Student: The target is the thiol:disulfide interchange protein DsbD N-terminal domain-containing protein from Aureimonas.

Target sequence: MMVTSALLALSLASGPALARETERYRQEGVALHLVALPPDAGGKIRGALSIELDPGWKTYWIAPGPVGLAPQFDTSKSSDVDNVRFAFPVPSRFSEGEAQSIGYVQTVELPIAAQASGQVPVLQLNAVLGVCRELCVPVQAELAAGPKPGLSDRALVARAEAAAPDTSGPLKASGARWDADEAALIVDLVPPIAGPLTDGFVSAGDGWSFGAPSLPEDGQTKSIVFPVLSRPTGDKRPVSADILLTQNERAQLSRAVPIAPR

Starting nanobody, numbered sequentially: EVQLVESGGGVVQPGGSLRLSCAASGFTFPIIMMYWYRQAAGIERELIASIFSAGGTSYVDSVKGRFTISRDNSENTMYLQMNSLRAEDTGLYYCAASVLENNKLVKYWGQGTLVTVSS

This is the structural model for those sequences.
Amino acid sequence: MMVTSALLALSLASGPALARETERYRQEGVALHLVALPPDAGGKIRGALSIELDPGWKTYWIAPGPVGLAPQFDTSKSSDVDNVRFAFPVPSRFSEGEAQSIGYVQTVELPIAAQASGQVPVLQLNAVLGVCRELCVPVQAELAAGPKPGLSDRALVARAEAAAPDTSGPLKASGARWDADEAALIVDLVPPIAGPLTDGFVSAGDGWSFGAPSLPEDGQTKSIVFPVLSRPTGDKRPVSADILLTQNERAQLSRAVPIAPR
Amino acid sequence: EVQLVESGGGVVQPGGSLRLSCAASGFTFPIIMMYWYRQAAGIERELIASIFSAGGTSYVDSVKGRFTISRDNSENTMYLQMNSLRAEDTGLYYCAASVLENNKLVKYWGQGTLVTVSS
Repeated sequence: MMVTSALLALSLASGPALARETERYRQEGVALHLVALPPDAGGKIRGALSIELDPGWKTYWIAPGPVGLAPQFDTSKSSDVDNVRFAFPVPSRFSEGEAQSIGYVQTVELPIAAQASGQVPVLQLNAVLGVCRELCVPVQAELAAGPKPGLSDRALVARAEAAAPDTSGPLKASGARWDADEAALIVDLVPPIAGPLTDGFVSAGDGWSFGAPSLPEDGQTKSIVFPVLSRPTGDKRPVSADILLTQNERAQLSRAVPIAPR
Repeated sequence: EVQLVESGGGVVQPGGSLRLSCAASGFTFPIIMMYWYRQAAGIERELIASIFSAGGTSYVDSVKGRFTISRDNSENTMYLQMNSLRAEDTGLYYCAASVLENNKLVKYWGQGTLVTVSS
């Protein structure tokens, strides 16, 4: 009878090969680690992606500048998980040849928020990143968060969340408009921001990149100007942008800031 | 059928120049990055230059300032302008391309073109 065949199939299915690298990935210069905490009572899932960079290695912000590679995060293989969102900590500017790029020159931890949509949520991520030291290469990692996060995993999530920009507060961008030649994006600050800003960053969709803003030294700032560094071919203007503003130790992200139509 | 075909190799004196080309054909998914690798006799193949689809370039220190990678996306062709050539630049030069095919990063290789720098 076929009972012995069923038992052999079950023992073959218990192989350990898939468990070895489901939540972690490593290659020269970079290590990735995906963590997801169990859903809370409302079904909210908190998680993080750790991108550990060896000294001298770099990776990119969501809007990497005119020459970089934006990170590509695909969570579509997740089960019982919806509405996955990543937040990006405050990036820095660095030179690549004659261009300025925006990203991270040290280990960065991205908080993740998601919603459980079933009984056994499993967050899965296919991540494609550009990483650079002297040379730039793409990195692909296929990750799945483990079912039993420990204390260090919870600490990672808390640390990632603490490093993320605030989404409310005094550094609010309320609207944006193009200058006459579309050479710059003018961002309106309502209410005006007191004191000098430290930096600002714009994310407005594929092909658009913006340079550093001109920063007033004192008084109240009613608007801030971001030069356009690159744009996609054709007349594909974004209707909104994410604006990240910093002032000393404070950072605030204004999401989906409307851009006035022309 | 996916192909990367290198051309432009040859014999040149030290201090001379060569321009390599890599023609890409048969790709049904966008190429996200292209590369030049070099292999000298008895040595492992080394990456020497790379270019993102957006145009960002990078170089190993030994070729920086002498070699220029460039890309014509409309013709699916990559170039390597090699100036101030040295004897240590002798080797087989390979084109490579990375493509995200069905959510999988796949690297394709050319057959190589020989560069000889002889005094």

Every structure and binding outcome here is a prediction from modelling, not a measurement.

Binder Y59, in CDR2, only grazes target E134 and L135. What does Y59→V do to the strength of the complex?

Tutor: Nothing notable is predicted, so the starting design remains the current lead. Valine grazes the same pair, suggesting that the ring contributes little.

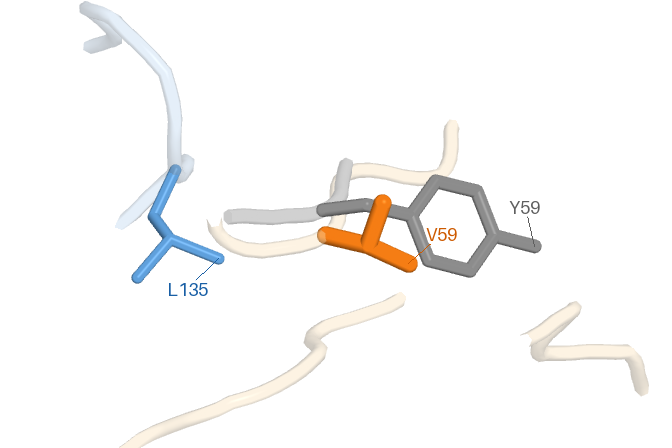
Y59→V beside target L135, with the old side chain gray, the new one orange and the target blue. The close-ups each come from a single predicted structure, whose polar contacts are dashed; some don't hold up in repeat predictions, and the text doesn't count them.

Student: Binder S50 and S58 both hydrogen-bond to the backbone of target C136, and S58 also rests against L135 and C136. What happens to binding with S50→I plus S58→Y?

Tutor: It likely drops sharply. No reliable pose emerges. Losing both small hydrogen-bonding side chains and adding bulk may be responsible, though the two substitutions cannot be separated.

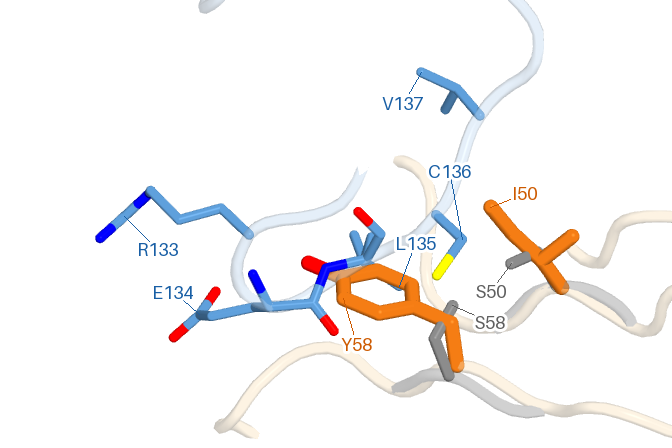
S50→I and S58→Y laid onto the earlier pose, near target R133 through V137.

Student: Binder N103, in CDR3, hydrogen-bonds to target D74 and makes backbone hydrogen bonds with N126 and Q140. Is N103→L, with S50→L at the C136 contact, likely to harm binding?

Tutor: Yes, likely severely. The mutant cannot be placed with confidence. Leucine offers no side-chain hydrogen bond at either site, which plausibly matters.

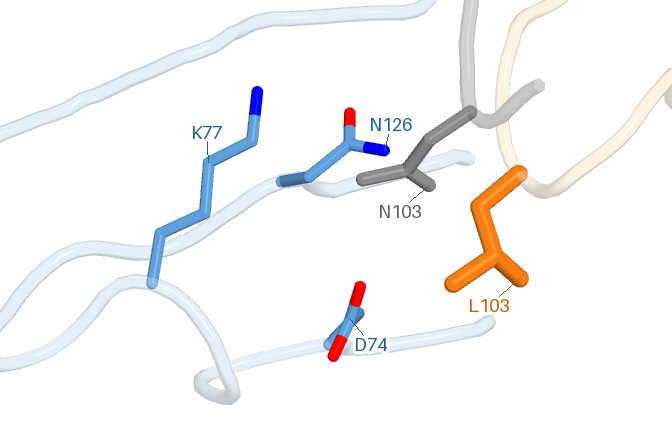
N103→L near target D74, K77 and N126.

Student: Binder F52, in CDR2, lies against target Y60, G68, L69 and C136. Is F52→N better, worse or the same as the current lead?

Tutor: Better, by prediction, and it becomes the current lead. Asparagine trades that packing for a hydrogen bond to the backbone of target V67. This loop seems to prefer a compact polar partner to a hydrophobic ring.

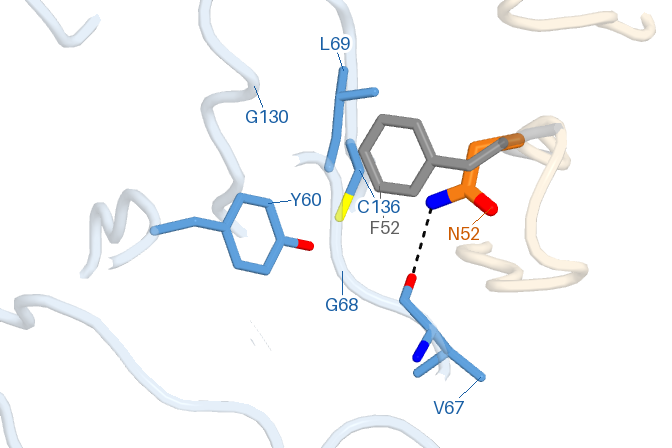
F52→N among target Y60, V67, G68, L69 and C136.

Student: Binder G56 now just brushes target V67, and binder K104 brushes target Q140. Is G56→F with K104→Y a gain-of-affinity pair?

Tutor: No, predicted affinity falls greatly. F56 contacts target V67, E96 and C136, and Y104 hydrogen-bonds to target K77 and E142. However, binder M33 and S58 stop packing against C136, so the additions may come at the expense of the central fit.

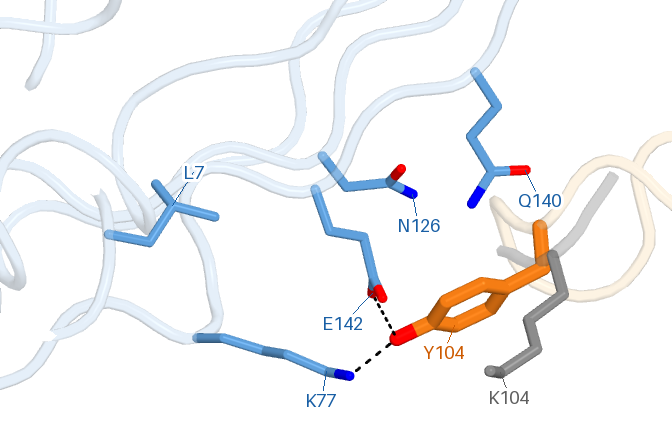
K104→Y near target K77, Q140 and E142.

Student: Binder F29, in CDR1, has no stable target contact, while N52 bonds to target V67. What do F29→D and N52→F do to the complex?

Tutor: They are predicted to weaken it. D29 makes no stable contact either, and F52 regains its old packing in place of the asparagine's bond. That fits the earlier preference for N52, although D29 could also contribute.

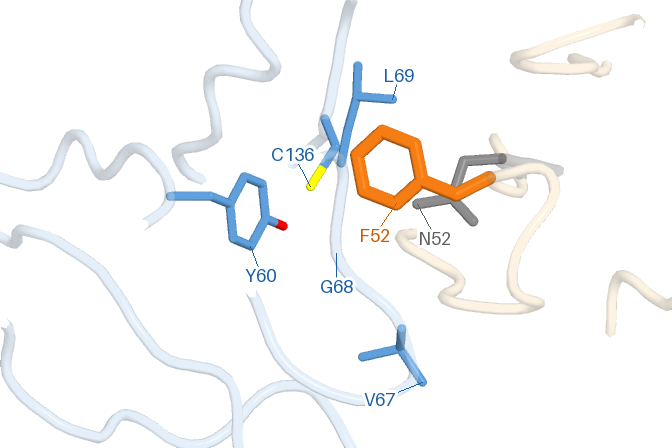
N52→F among target Y60, V67, L69 and C136.

Student: What happens to binding with G56→L, beside target V67, and S58→M, where the serine bonds to target C136?

Tutor: It likely goes down. L56 meets target V67 and E96, and M58 still lies against L135 and C136. But the hydrogen bonds from binder positions 50 and 58 to C136 both disappear, and hydrophobic contact apparently fails to compensate.

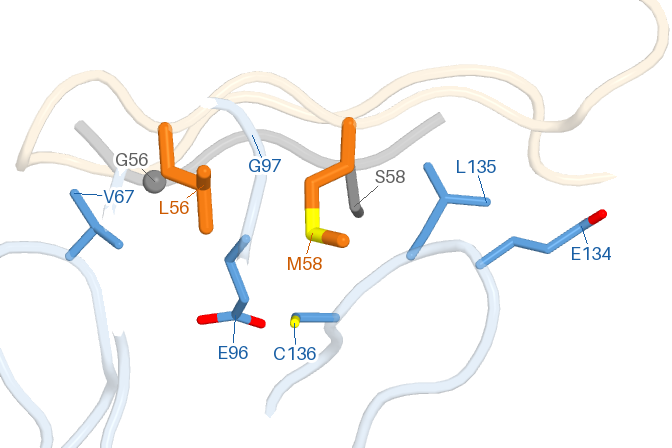
G56→L and S58→M near target V67, E96, L135 and C136.

Student: Binder S98, in CDR3, hardly reaches target P138. Is S98→D likely to be harmful?

Tutor: Yes, likely very harmful. Aspartate presses against P138, while binder Y35 loses that proline and binder M33 loses target C136. A charged group is probably costly to bury beside this nonpolar patch.

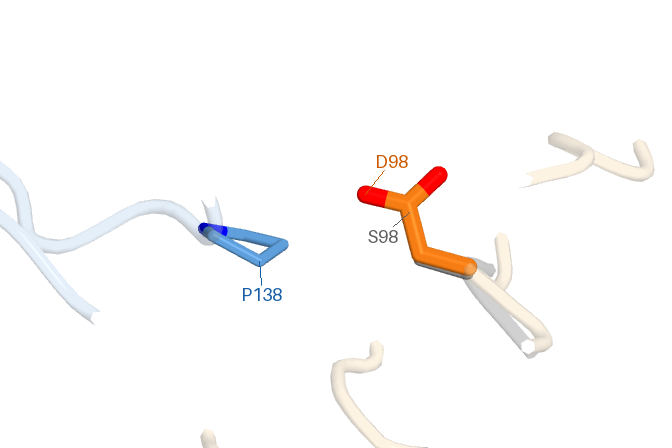
S98→D beside target P138.

Student: Binder L105, in CDR3, sits against target P138 and Q140, with a backbone hydrogen bond to Q140. How does L105→V, with Y59→Q near target E134 and L135, compare with the current lead?

Tutor: It is predicted to be far worse, and no dependable pose is found. Since position 59 tolerates valine, suspicion falls on the shorter side chain at 105, but this pair does not isolate it.

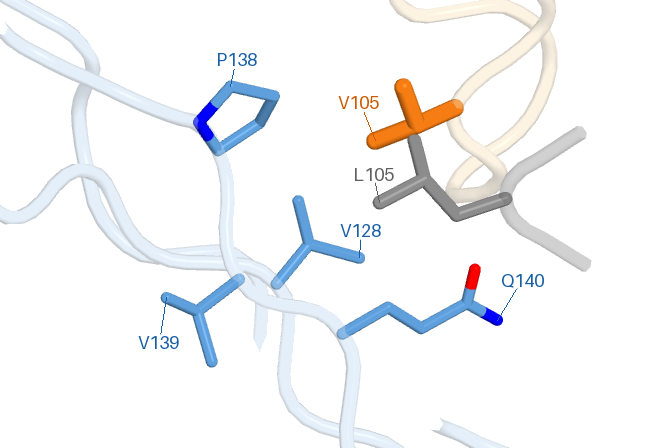
L105→V near target V128, P138 and Q140.

Student: Binder A54, in CDR2, lightly touches target P66 and V67. Is A54→R a gain-of-affinity substitution?

Tutor: No, predicted affinity is about unchanged, so it is not kept. Arginine hydrogen-bonds to the backbones of target G65 and P66 and lies along P66 and V67, while binder N103 loses packing with target D74. The gains and losses may cancel.

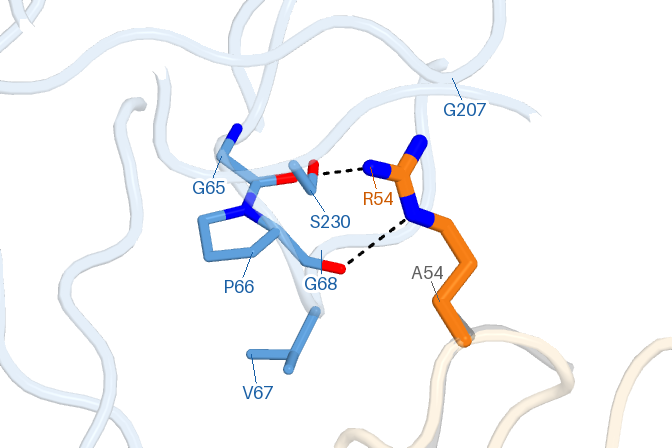
A54→R beside target G65, P66 and V67.

Student: Binder Y35 rests on target P138, and binder L100 skims target Q72, V128 and Q140. What do Y35→V and L100→Y do to the complex?

Tutor: They are predicted to weaken it greatly. With no trustworthy pose, contacts cannot tell us why. Aromatic rings often pair well with proline, so losing Y35 is one candidate, and crowding at 100 is another.

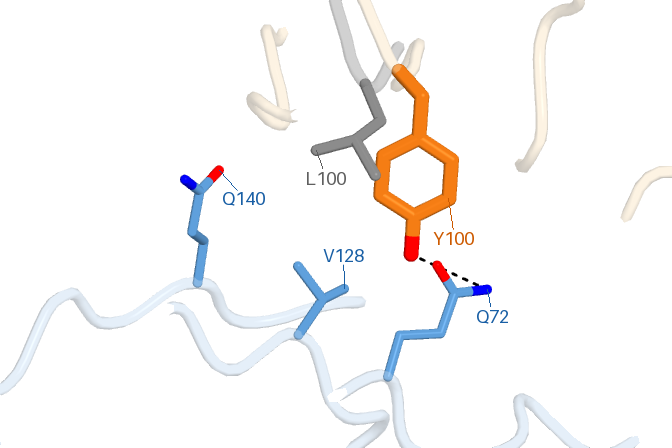
L100→Y near target Q72, V128 and Q140.

Student: Binder N52 bonds to target V67, and A54 brushes the same loop. What happens to binding with N52→F plus A54→K?

Tutor: It likely goes down. K54 hydrogen-bonds to the backbone of target G65, and F52 returns to target Y60, G68, L69 and C136. Losing the asparagine's bond is again a plausible cost.

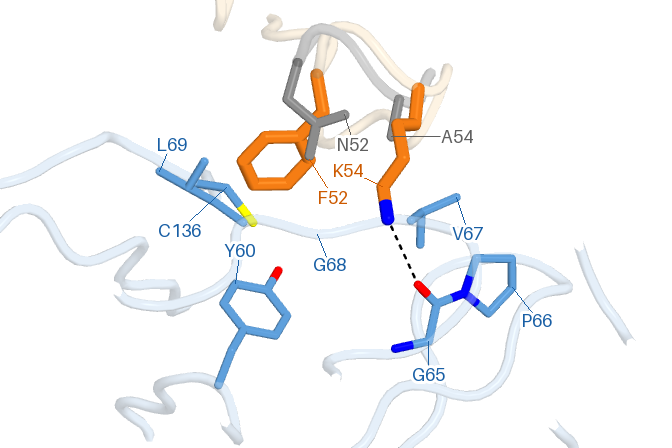
N52→F and A54→K near target Y60, G65, V67 and L69.

Student: At those same loop contacts, are N52→M and A54→G likely to harm binding?

Tutor: Yes, likely so. Methionine packs where phenylalanine does, and glycine only skims the loop. Neither hydrophobic residue at 52 can supply asparagine's side-chain bond, though added flexibility at 54 might also hurt.

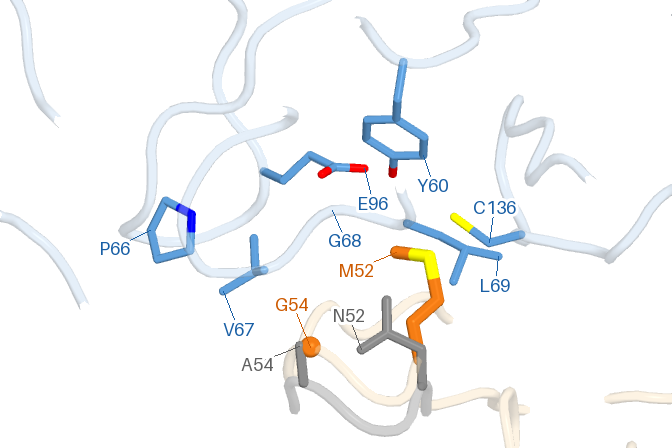
N52→M and A54→G near target Y60, P66, V67 and L69.

Student: Binder M33, in CDR1, covers target C136, V137 and P138, while Y59 grazes target E134 and L135. Is M33→Y with Y59→W better, worse or the same?

Tutor: Predicted to be better, and both join N52 in the current lead. Y33 keeps methionine's contacts and adds target L69, which binder N52 now touches too. W59 stays peripheral. The contacts point to Y33 bridging the target's strand and loop, but this mutant alone cannot assign credit.

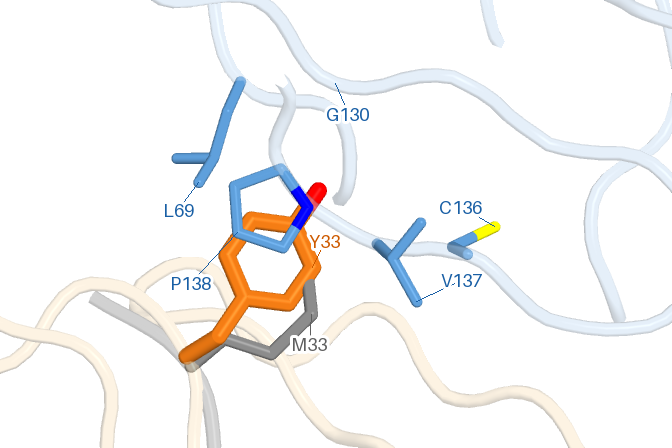
M33→Y among target L69, C136, V137 and P138.

Student: Is L105→T, where the binder's leucine meets target P138 and Q140, a gain-of-affinity substitution?

Tutor: No, it greatly reduces predicted affinity. Threonine still touches Q140 but loses P138, and the backbone hydrogen bonds from binder positions 103 and 105 to Q140 vanish. Leucine's longer nonpolar side chain probably helps seat CDR3 against this strand.

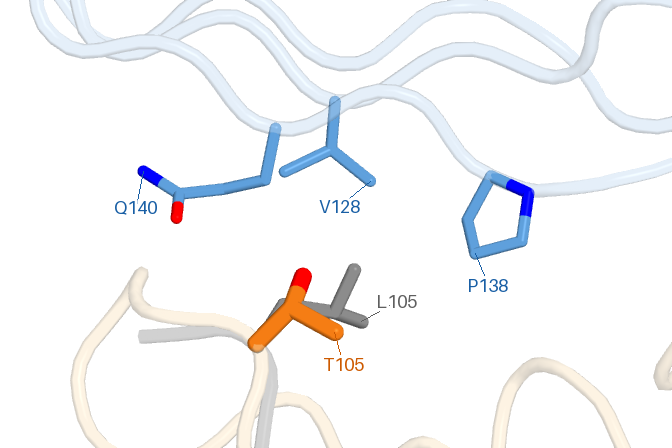
L105→T near target V128, P138 and Q140.

Student: Binder A54 now rests against target V67, and S58 still bonds to target C136. What do A54→V and S58→W do to the complex?

Tutor: They are predicted to weaken it greatly, and the pose shifts. W58 hydrogen-bonds to target E96 instead of C136, V54 only grazes the loop, and binder Y33 loses target V137. Every mutant enlarging 58 fares worse, suggesting limited room, though each carries a second substitution.

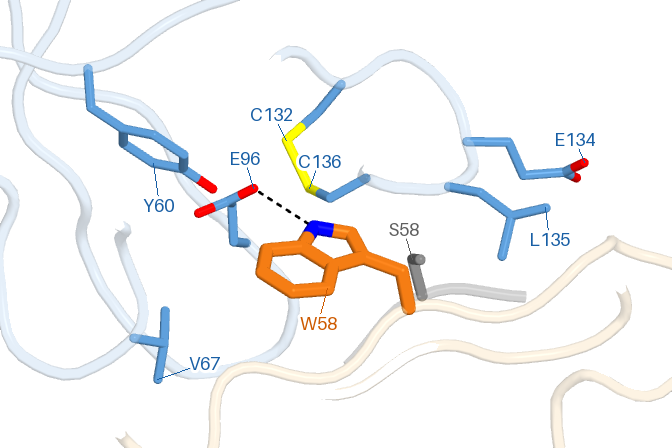
S58→W near target E96, L135 and C136.

Student: With binder A54 against target V67, and W59 skimming target E134 and L135, what happens to binding with A54→R plus W59→Y?

Tutor: It likely goes up, making this the current lead. R54 hydrogen-bonds to the backbone of target P66 and keeps the V67 contact, while Y59 stays peripheral. A54→R looks neutral in the earlier background, so the gain could reflect its pairing with Y33, the return of Y59, or both. The contacts do not settle it.

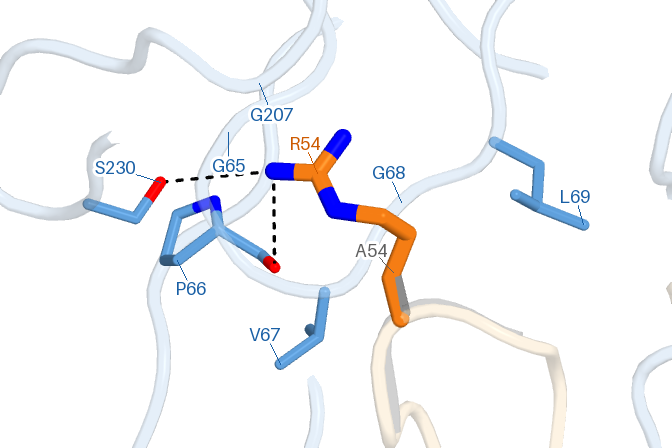
A54→R beside target G65 through L69.

Student: Which design is best overall?

Tutor: The current lead, carrying M33→Y, F52→N and A54→R. It is predicted to bind far better than the start, with a confidently modelled interface.

Final sequence: EVQLVESGGGVVQPGGSLRLSCAASGFTFPIIYMYWYRQAAGIERELIASINSRGGTSYVDSVKGRFTISRDNSENTMYLQMNSLRAEDTGLYYCAASVLENNKLVKYWGQGTLVTVSS

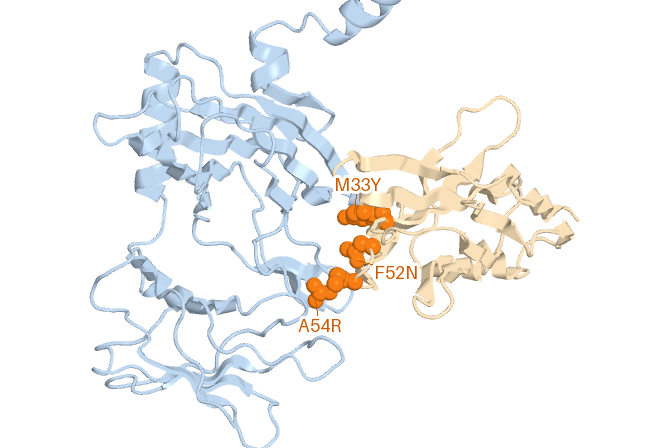
The final complex, with the target pale blue, the binder pale orange and side chains that differ from the start as orange spheres.

Student: What does this target want from a binder?

Tutor: The predictions favor hydrogen bonds to its backbone combined with well-fitted nonpolar packing. Along target C136 to Q140, that means aromatic binder residues at 33 and 35, small serines at 50 and 58, and leucine at 105. At the target's P66 to L69 loop, they favor asparagine at binder position 52 and, less certainly, arginine at 54. Binder N103 and K104 supply polar partners for target D74 and E142, though neither is tested alone.

They argue against aspartate at 98, shorter side chains at 105, hydrophobic residues at 52 and, from paired substitutions only, bulk at 50, 56 or 58. New contacts at the edge seem a poor trade for those around target C136 and P138.